The site considered here, on a putative nuclease, posed a problem of mixed chemistry. Its helices and neighbouring loops set leucine, isoleucine and tyrosine among acidic and basic side chains, so a binder had to cover nonpolar surface while accommodating the charges beside it. All structures and outcomes below were computed rather than measured, and real binding may differ.

Target sequence: MATTPEGRVKNRLKAMLKKLNVWYYMPQAGPFGRAGIPDLILIVEGRFVGVECKADRRKKPTPLQVTAMQQIEDAGGKCFVVCDYDTQDELERWITDASDTEGSRFST

Starting nanobody sequence: QVQLVESGGALVQPGGSLRLSCAASGFTVSNAAMRWYRQAPGKEREWVAGMRLLGNSISYEDSVKGRFTISRDDARNTVYLQMNSLKPEDTAVYYCNVYNGRKYWGQGTQVTVSS

In silico complex, binder last:
Amino acid sequence: MATTPEGRVKNRLKAMLKKLNVWYYMPQAGPFGRAGIPDLILIVEGRFVGVECKADRRKKPTPLQVTAMQQIEDAGGKCFVVCDYDTQDELERWITDASDTEGSRFST
Amino acid sequence: QVQLVESGGALVQPGGSLRLSCAASGFTVSNAAMRWYRQAPGKEREWVAGMRLLGNSISYEDSVKGRFTISRDDARNTVYLQMNSLKPEDTAVYYCNVYNGRKYWGQGTQVTVSS
């Protein structure tokens, strides 16, 4: 079965998330779901993280996706667009960076 | 249960060498983004070296490049930090760290570089 360019991006990202033991799920489209929800939802140190996957740097989030990601960030979440090795590496660094210790907010 | 145990810290003269070990349990180091940090008295903990999952790349903080080497022994489930040409500025407690569902830290090992 041939994997699409975006599918390869998703598969590589999921492999990284599994190695890091990051909780994630992939929302399914439905009549009661929110429009523009990112492809993956992660929990990282208690923080809601939305990740939108695109086939390459030329593919931009839709207006609905931009709105959804902005709403997530306004509510205290964090969003990423992953389309290549560099953008996936940025996410890996963000997840694993010890200087981002604000996740301890649950300890208080 | 994830645990990290650092060892190998010692008192050493400037110019000397040390090899730190980070023994891991509860996960496999070959599938992990293992990192070394250090904290000098009165200072914030700072990143020193790390392994990334993507491309199995290794990176170092600028002040240790060429002097420190991170490595991994999969059979012993252990990560190492080889420290050469040590300077008094390298004096710190050294920690290893991993992300496995959340961030885990070892208890640290003291390195002191002094004449």
């Amino acid at each position: 079965m041939a994997t699409t360019p975006e599918g390869r991006v998703k598969n590589r990202l999921k492999a990284m998330l599994k190695k890091l033991n990051v909780w994630y799920y992939m929302p399914q489209a439905g009549p009661f779901g929110r429009a523009g929800i990112p492809d993956l939802i992660l929990i990282v140190e208690g923080r809601f993280v939305g990740v939108e996957c695109k086939a390459d740097r030329r593919k931009k989030p839709t207006p609905l996706q931009v709105t959804a990601m902005q709403q997530i960030e306004d509510a205290g979440g964090k969003c990423f667009v992953v389309c290549d090795y560099d953008t996936q590496d940025e996410l890996e660094r963000w997840i694993t960076d010890a200087s981002d210790t604000e996740g301890s907010r649950f300890s208080t | 249960q994830v645990q990290l145990v650092e060892s190998g810290g010692a008192l050493v003269q400037p110019g000397g060498s040390l090899r730190l070990s980070c023994a891991a349990s509860g996960f496999t180091v070959s599938n992990a983004a293992m990192r070394w940090y250090r904290q000098a008295p009165g200072k914030e903990r700072e990143w020193v070296a790390g392994m990334r999952l993507l491309g199995n790349s290794i990176s170092y903080e600028d002040s240790v490049k060429g002097r420190f080497t991170i490595s991994r022994d999969d059979a012993r489930n252990t990560v190492y930090l080889q420290m050469n040409s040590l300077k008094p500025e390298d004096t710190a407690v050294y920690y290893c760290n991993v992300y496995n569902g959340r961030k885990y830290w070892g208890q640290g090992t003291q390195v002191t570089v002094s004449s």

Residues are numbered sequentially along each chain, not by an antibody scheme. Each step was compared with the reference, the best design up to that point.

## Step 1: N31D

N31D made no appreciable difference in the prediction, and the starting design remained the reference. This CDR1 residue only grazed target K19, whether as asparagine or aspartate. The new negative charge formed no salt bridge with the lysine, which may explain its lack of effect.

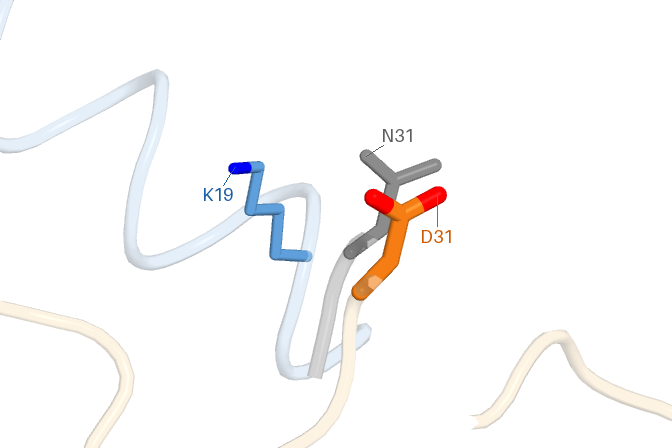
N31D beside target K19, with the old side chain in gray, the new one in orange and target residues in blue. Dashes in these pictures mark polar contacts in a single prediction; the text goes by what most predictions agree on, which may be fewer bonds.

## Step 2: N100G

N100G was predicted to be severely damaging. The CDR3 asparagine had hydrogen-bonded to target N21, whereas glycine hardly reached L20 and N21. Binder Y99 also lost its packing against target V22 and V44, and binder K103 its hydrogen bond to the D97 backbone, suggesting that the flexible glycine unsettled the loop.

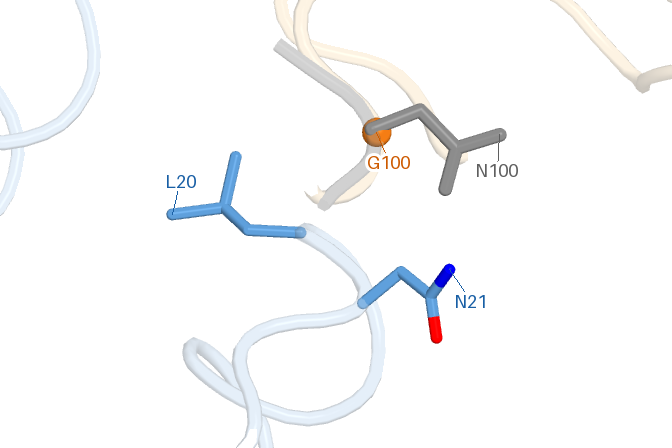
N100G with target L20 and N21.

## Step 3: A33N/R35H/L54G

A33N/R35H/L54G came out far behind in the prediction. In CDR1, N33 gained packing against target L20, E92 and T96 and a hydrogen bond to E92, while H35 kept the arginine's hydrogen bond to T96 but not its packing. In CDR2, glycine gave up the leucine's contacts with target Y85, Q88, D89 and E92, and binder L53 also lost hold of E92. The CDR2 losses may have outweighed the gains, although no edit was tested alone.

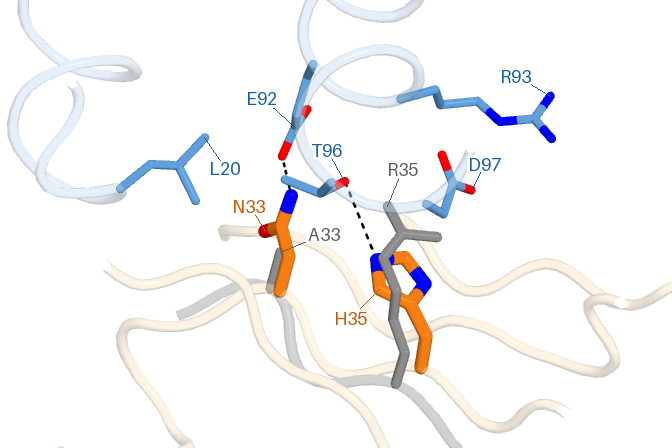
A33N and R35H with target L20, E92, R93, T96 and D97.

## Step 4: N100D

The prediction placed N100D behind the reference. Aspartate resembles asparagine in shape, but its side chain cannot donate a hydrogen bond, and the bond to target N21 disappeared. That probably left a charge with no partner beside target L20.

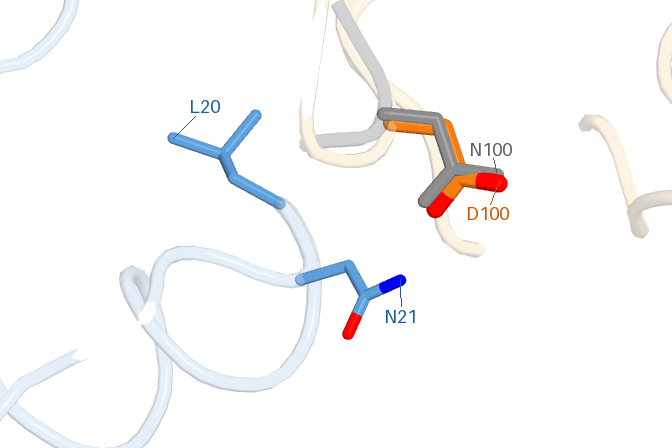
N100D beside target L20 and N21.

## Step 5: N31K

N31K was predicted to be damaging. The lysine stayed at the fringe of target K19, and binder Y99 lost its packing against target E45. Repulsion between the lysines is possible, but so marginal a contact explains little.

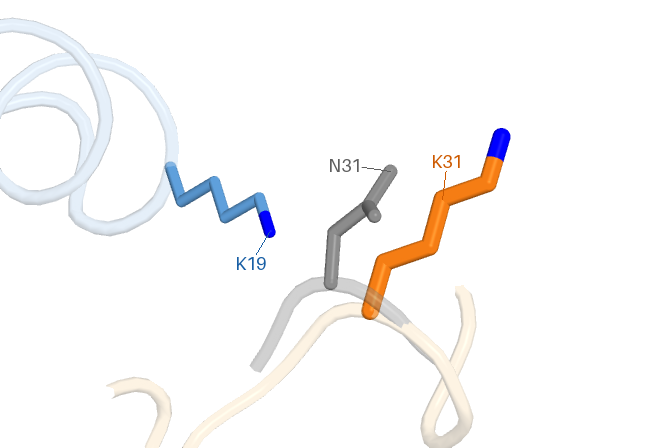
N31K near target K19.

## Step 6: N100I

N100I also came out behind in the prediction. Isoleucine surrendered the hydrogen bond to target N21 and only brushed L20 and N21. As with glycine, the adjacent binder Y99 drew away from target V22 and V44, with no new packing to compensate.

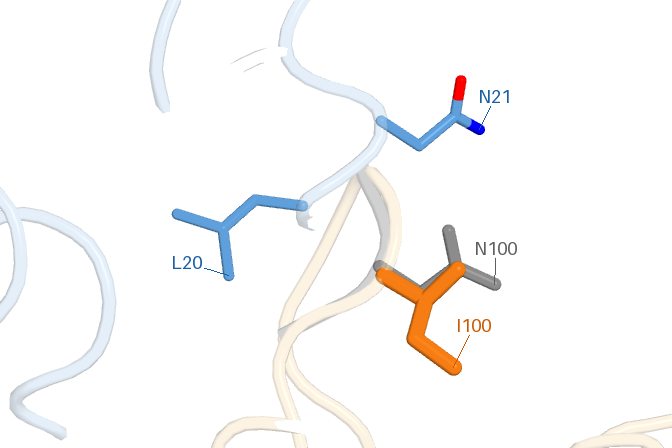
N100I with target L20 and N21.

## Step 7: R102K

R102K was predicted to be tolerated, with no gain to justify keeping it. Both CDR3 side chains were positive and both only skirted target E45, so little had changed at the interface.

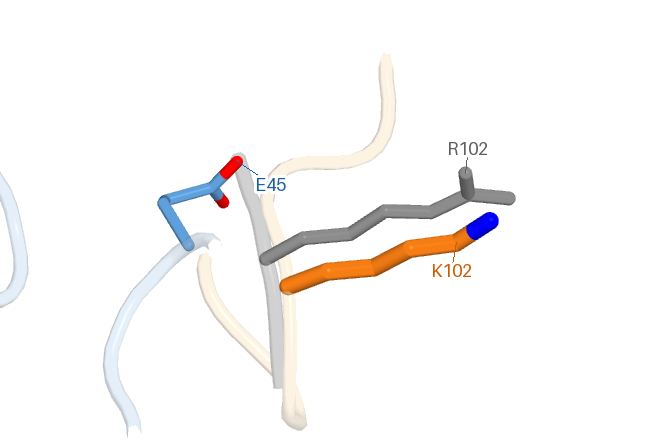
R102K near target E45.

## Step 8: R52F/L54S/K103H

R52F/L54S/K103H came out ahead in the prediction and became the reference. In CDR2, R52 had formed a salt bridge with target D89, but at the price of lying close to the positive R93. Phenylalanine rested against E92 and R93, plausibly covering their aliphatic portions without that repulsion.

The smaller S54 touched target Q88 but gave up the leucine's other contacts. In CDR3, H103 exchanged the lysine's hydrogen bonds to target E45 and D97 for packing against T96, while still touching A98. Framework Y37 gained a hydrogen bond to the target's T96 backbone. The benefit could not be assigned to any one edit.

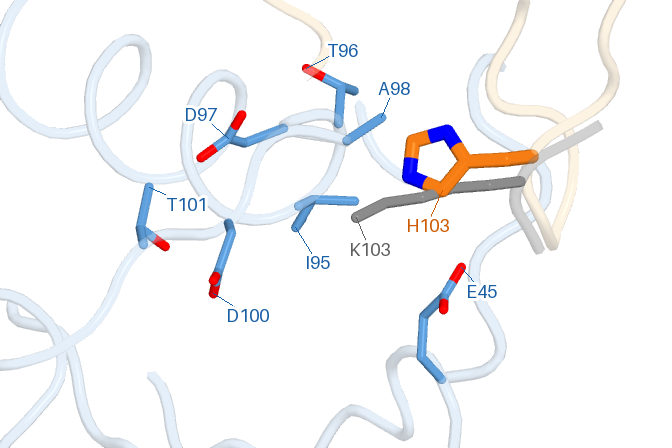
K103H among target E45, I95, T96, D97, A98, D100 and T101.

## Step 9: N100L

N100L was predicted to be advantageous and was carried forward. The hydrogen bond to target N21 was lost, and leucine made only glancing contact with K19, L20 and N21, so the contacts did not account for the gain. Isoleucine had fared differently, but in a binder lacking the edits of step 8, so shape and context could not be separated.

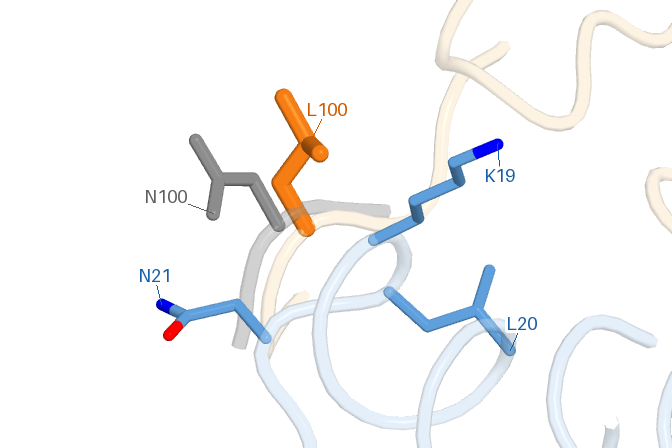
N100L beside target K19, L20 and N21.

## Step 10: F52G

With F52G, the design fell far behind in the prediction. The ring had lain across target D89, E92 and R93, whereas glycine scarcely reached E92. The nanobody shifted on the target and binder S54 lost contact with Q88, suggesting that the ring helped to seat CDR2 against this helix.

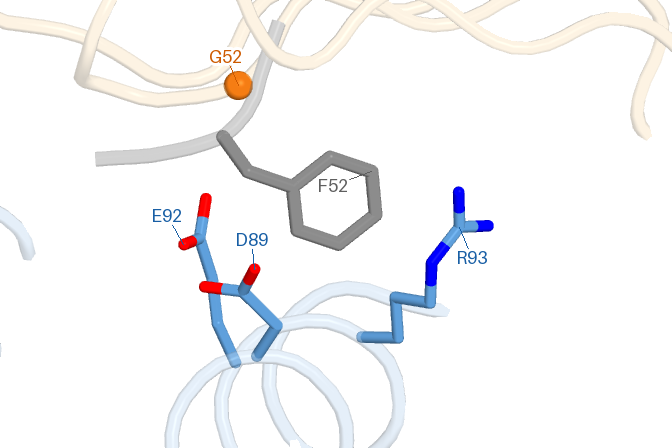
F52G with target D89, E92 and R93.

## Step 11: F52Y/S54T/R102E

F52Y/S54T/R102E was predicted to be highly damaging. Tyrosine kept the packing against target E92 and R93 but not D89. T54 traded the serine's hydrogen bond to D89 for bonding to E92, and binder E102 brought a negative charge to the edge of target E45, where arginine had made no steady contact. Elsewhere, binder R35 engaged target T96 more closely but lost the salt bridge to E92 that it made in the reference, and binder L53 left M16. These losses may have mattered, but the responsible edit was not isolated.

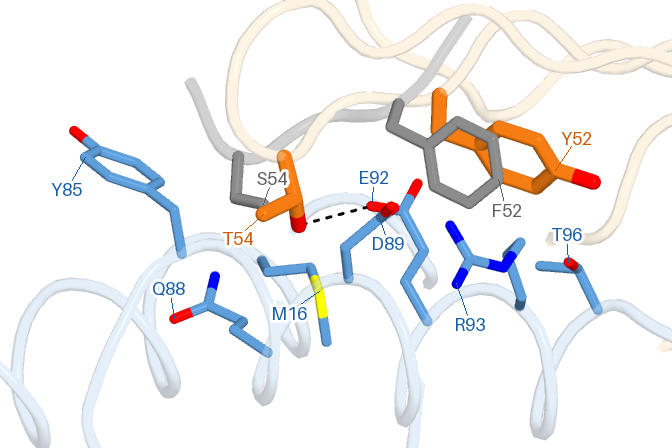
S54T and F52Y with target M16, Y85, Q88, D89, E92, R93 and T96.

## Step 12: F52R/L100I/H103K

The prediction put F52R/L100I/H103K far behind. Arginine restored both the salt bridge to target D89 and the like-charge approach to R93, while binder S59 lost its hydrogen bond to R93. I100 settled against target N21, but K103 retained only faint contacts where histidine had hydrogen-bonded to E45 and lain against T96 and A98. The result was consistent with step 8, again without singling out an edit.

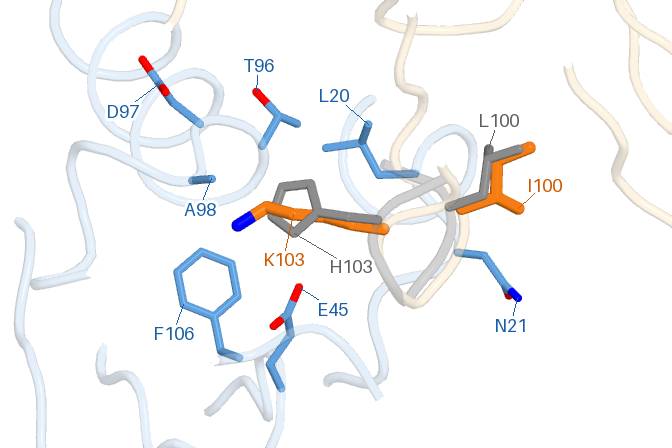
H103K and L100I with target L20, N21, E45, T96, D97, A98 and F106.

## Step 13: R35G

R35G proved severely damaging in the prediction, which found no reliable placement for the nanobody. The arginine had formed a salt bridge with target E92 and a hydrogen bond with T96. Glycine can supply neither side-chain interaction, so this single edit pointed to R35 as an anchor.

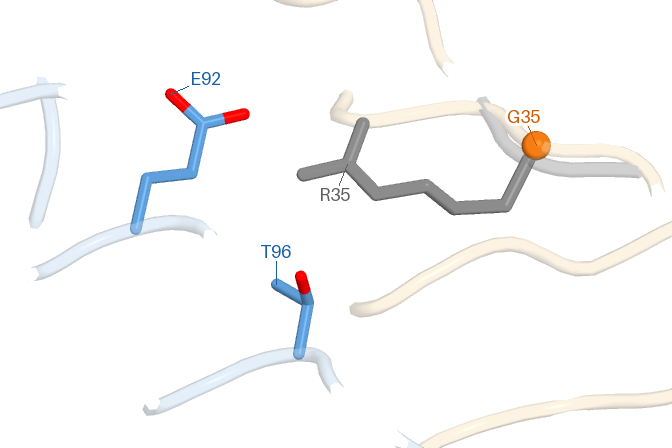
R35G laid onto the earlier design's pose, with target E92 and T96.

## Step 14: L53Q/G55V/H103D

L53Q/G55V/H103D came out far behind, and the predicted binding arrangement was too uncertain to assign contacts. In the reference, L53 had nestled against target M16, K19, L20 and E92, a largely nonpolar patch presumably less suited to glutamine. V55 added bulk near target Y85, and D103 put an acid where histidine had bonded to the acidic E45. Any of these could have contributed.

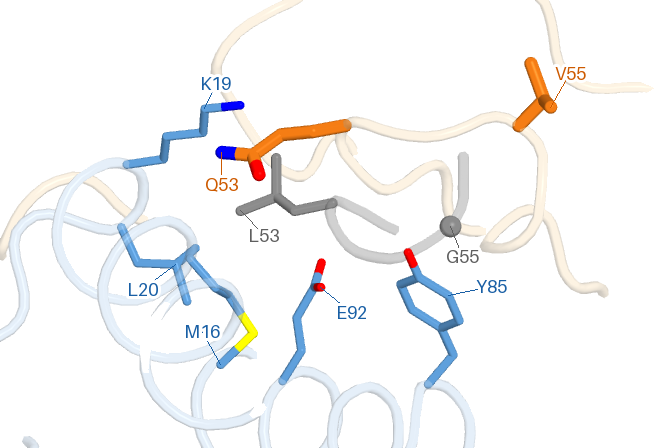
L53Q and G55V laid onto the earlier design's pose, with target M16, K19, L20, Y85 and E92.

## Step 15: L100V

L100V was predicted to be tolerated, and leucine was retained. Valine lost the slight contact with target K19 but still brushed L20 and N21, suggesting that the leucine's full length was unnecessary.

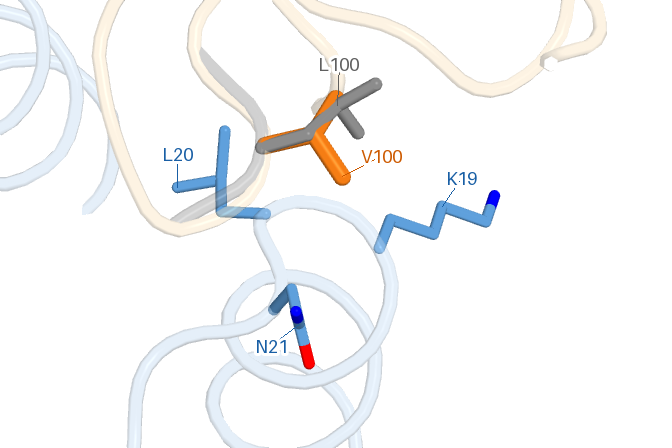
L100V beside target K19, L20 and N21.

## Step 16: G55P

G55P came out ahead in the prediction and was adopted into the reference. Glycine had hardly met target Y85, whereas proline lay against it, although binder S54 lost its packing against Q88. Proline rings pair well with aromatic side chains, and the restricted backbone may also have steadied CDR2.

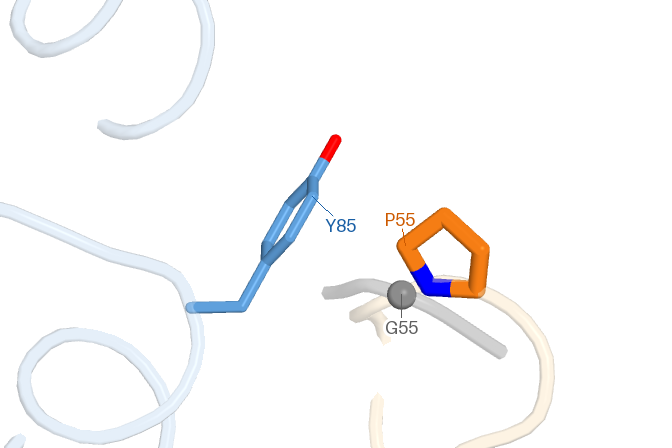
G55P with target Y85.

## Step 17: F52R/Y99F/L100F

F52R/Y99F/L100F was predicted to be strongly damaging. In CDR3, F99 lost the tyrosine's contact with target E45 but added L20, V22 and V44, and F100 pressed against L20 and N21. However, R52 again paired with target D89 while approaching R93, binder R35 lost its salt bridge to E92, and binder Y37 its hydrogen bond to T96. The extra nonpolar contact apparently failed to offset the polar changes, whichever edit caused them.

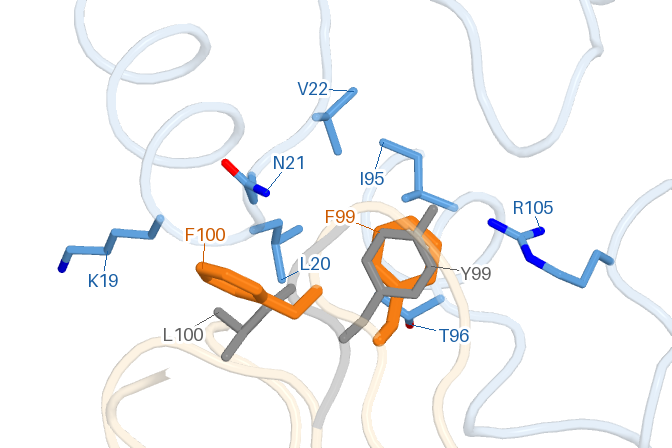
Y99F and L100F with target K19, L20, N21, V22, I95, T96 and R105.

## Step 18: H103R

H103R left the prediction essentially unchanged and was not kept. Where histidine had rested against target T96 and A98, arginine formed a salt bridge with E45 and hydrogen bonds to the backbone of I95, T96 and D97, while still touching A98. The cost of ordering and desolvating a long, charged side chain may have cancelled these gains.

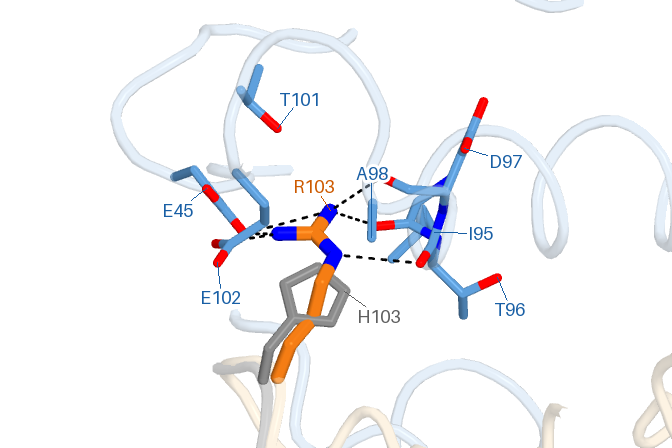
H103R among target E45, I95, T96, D97, A98, T101 and E102.

## What the target favored

The best design carried R52F/L54S/G55P/N100L/K103H. It came out far ahead of the start in the prediction, with a confidently modelled interface.

Final nanobody sequence: QVQLVESGGALVQPGGSLRLSCAASGFTVSNAAMRWYRQAPGKEREWVAGMFLSPNSISYEDSVKGRFTISRDDARNTVYLQMNSLKPEDTAVYYCNVYLGRHYWGQGTQVTVSS

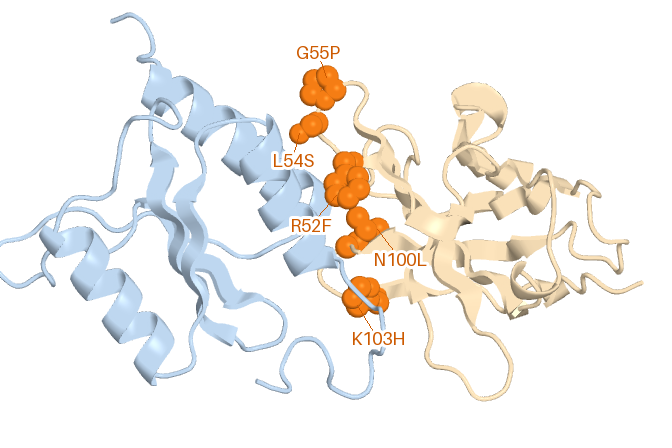
The whole final complex, with the target in pale blue, the binder in pale orange and side chains that differ from the start as orange spheres.

The predictions favored a binder built around the target helix bearing D89, E92, R93 and T96. Single edits best supported arginine at binder position 35 to engage E92 and T96, a large side chain at 52, here phenylalanine across D89, E92 and R93, and proline at 55 against Y85. Binder L53 covered target M16 and L20, while serines at 54, 57 and 59 supplied hydrogen bonds to D89 or R93, though their individual worth was not established.

In CDR3, Y99 lay against target I95 and T96, and the predictions accepted leucine or valine at 100 and histidine or arginine at 103. Framework Y37, E44, R45, W47 and W105 held the target's A98 to D100 loop, partly through backbone hydrogen bonds. Binder positions 31 and 102 offered no gain.

The predictions disfavored glycine at binder positions 35, 52 and 100 and, in the starting design, lysine at 31 and aspartate or isoleucine at 100. Combined edits also argued, less directly, against arginine at 52 beside target R93, and against changes that broke the salt bridge between binder R35 and target E92, even when they added contacts elsewhere.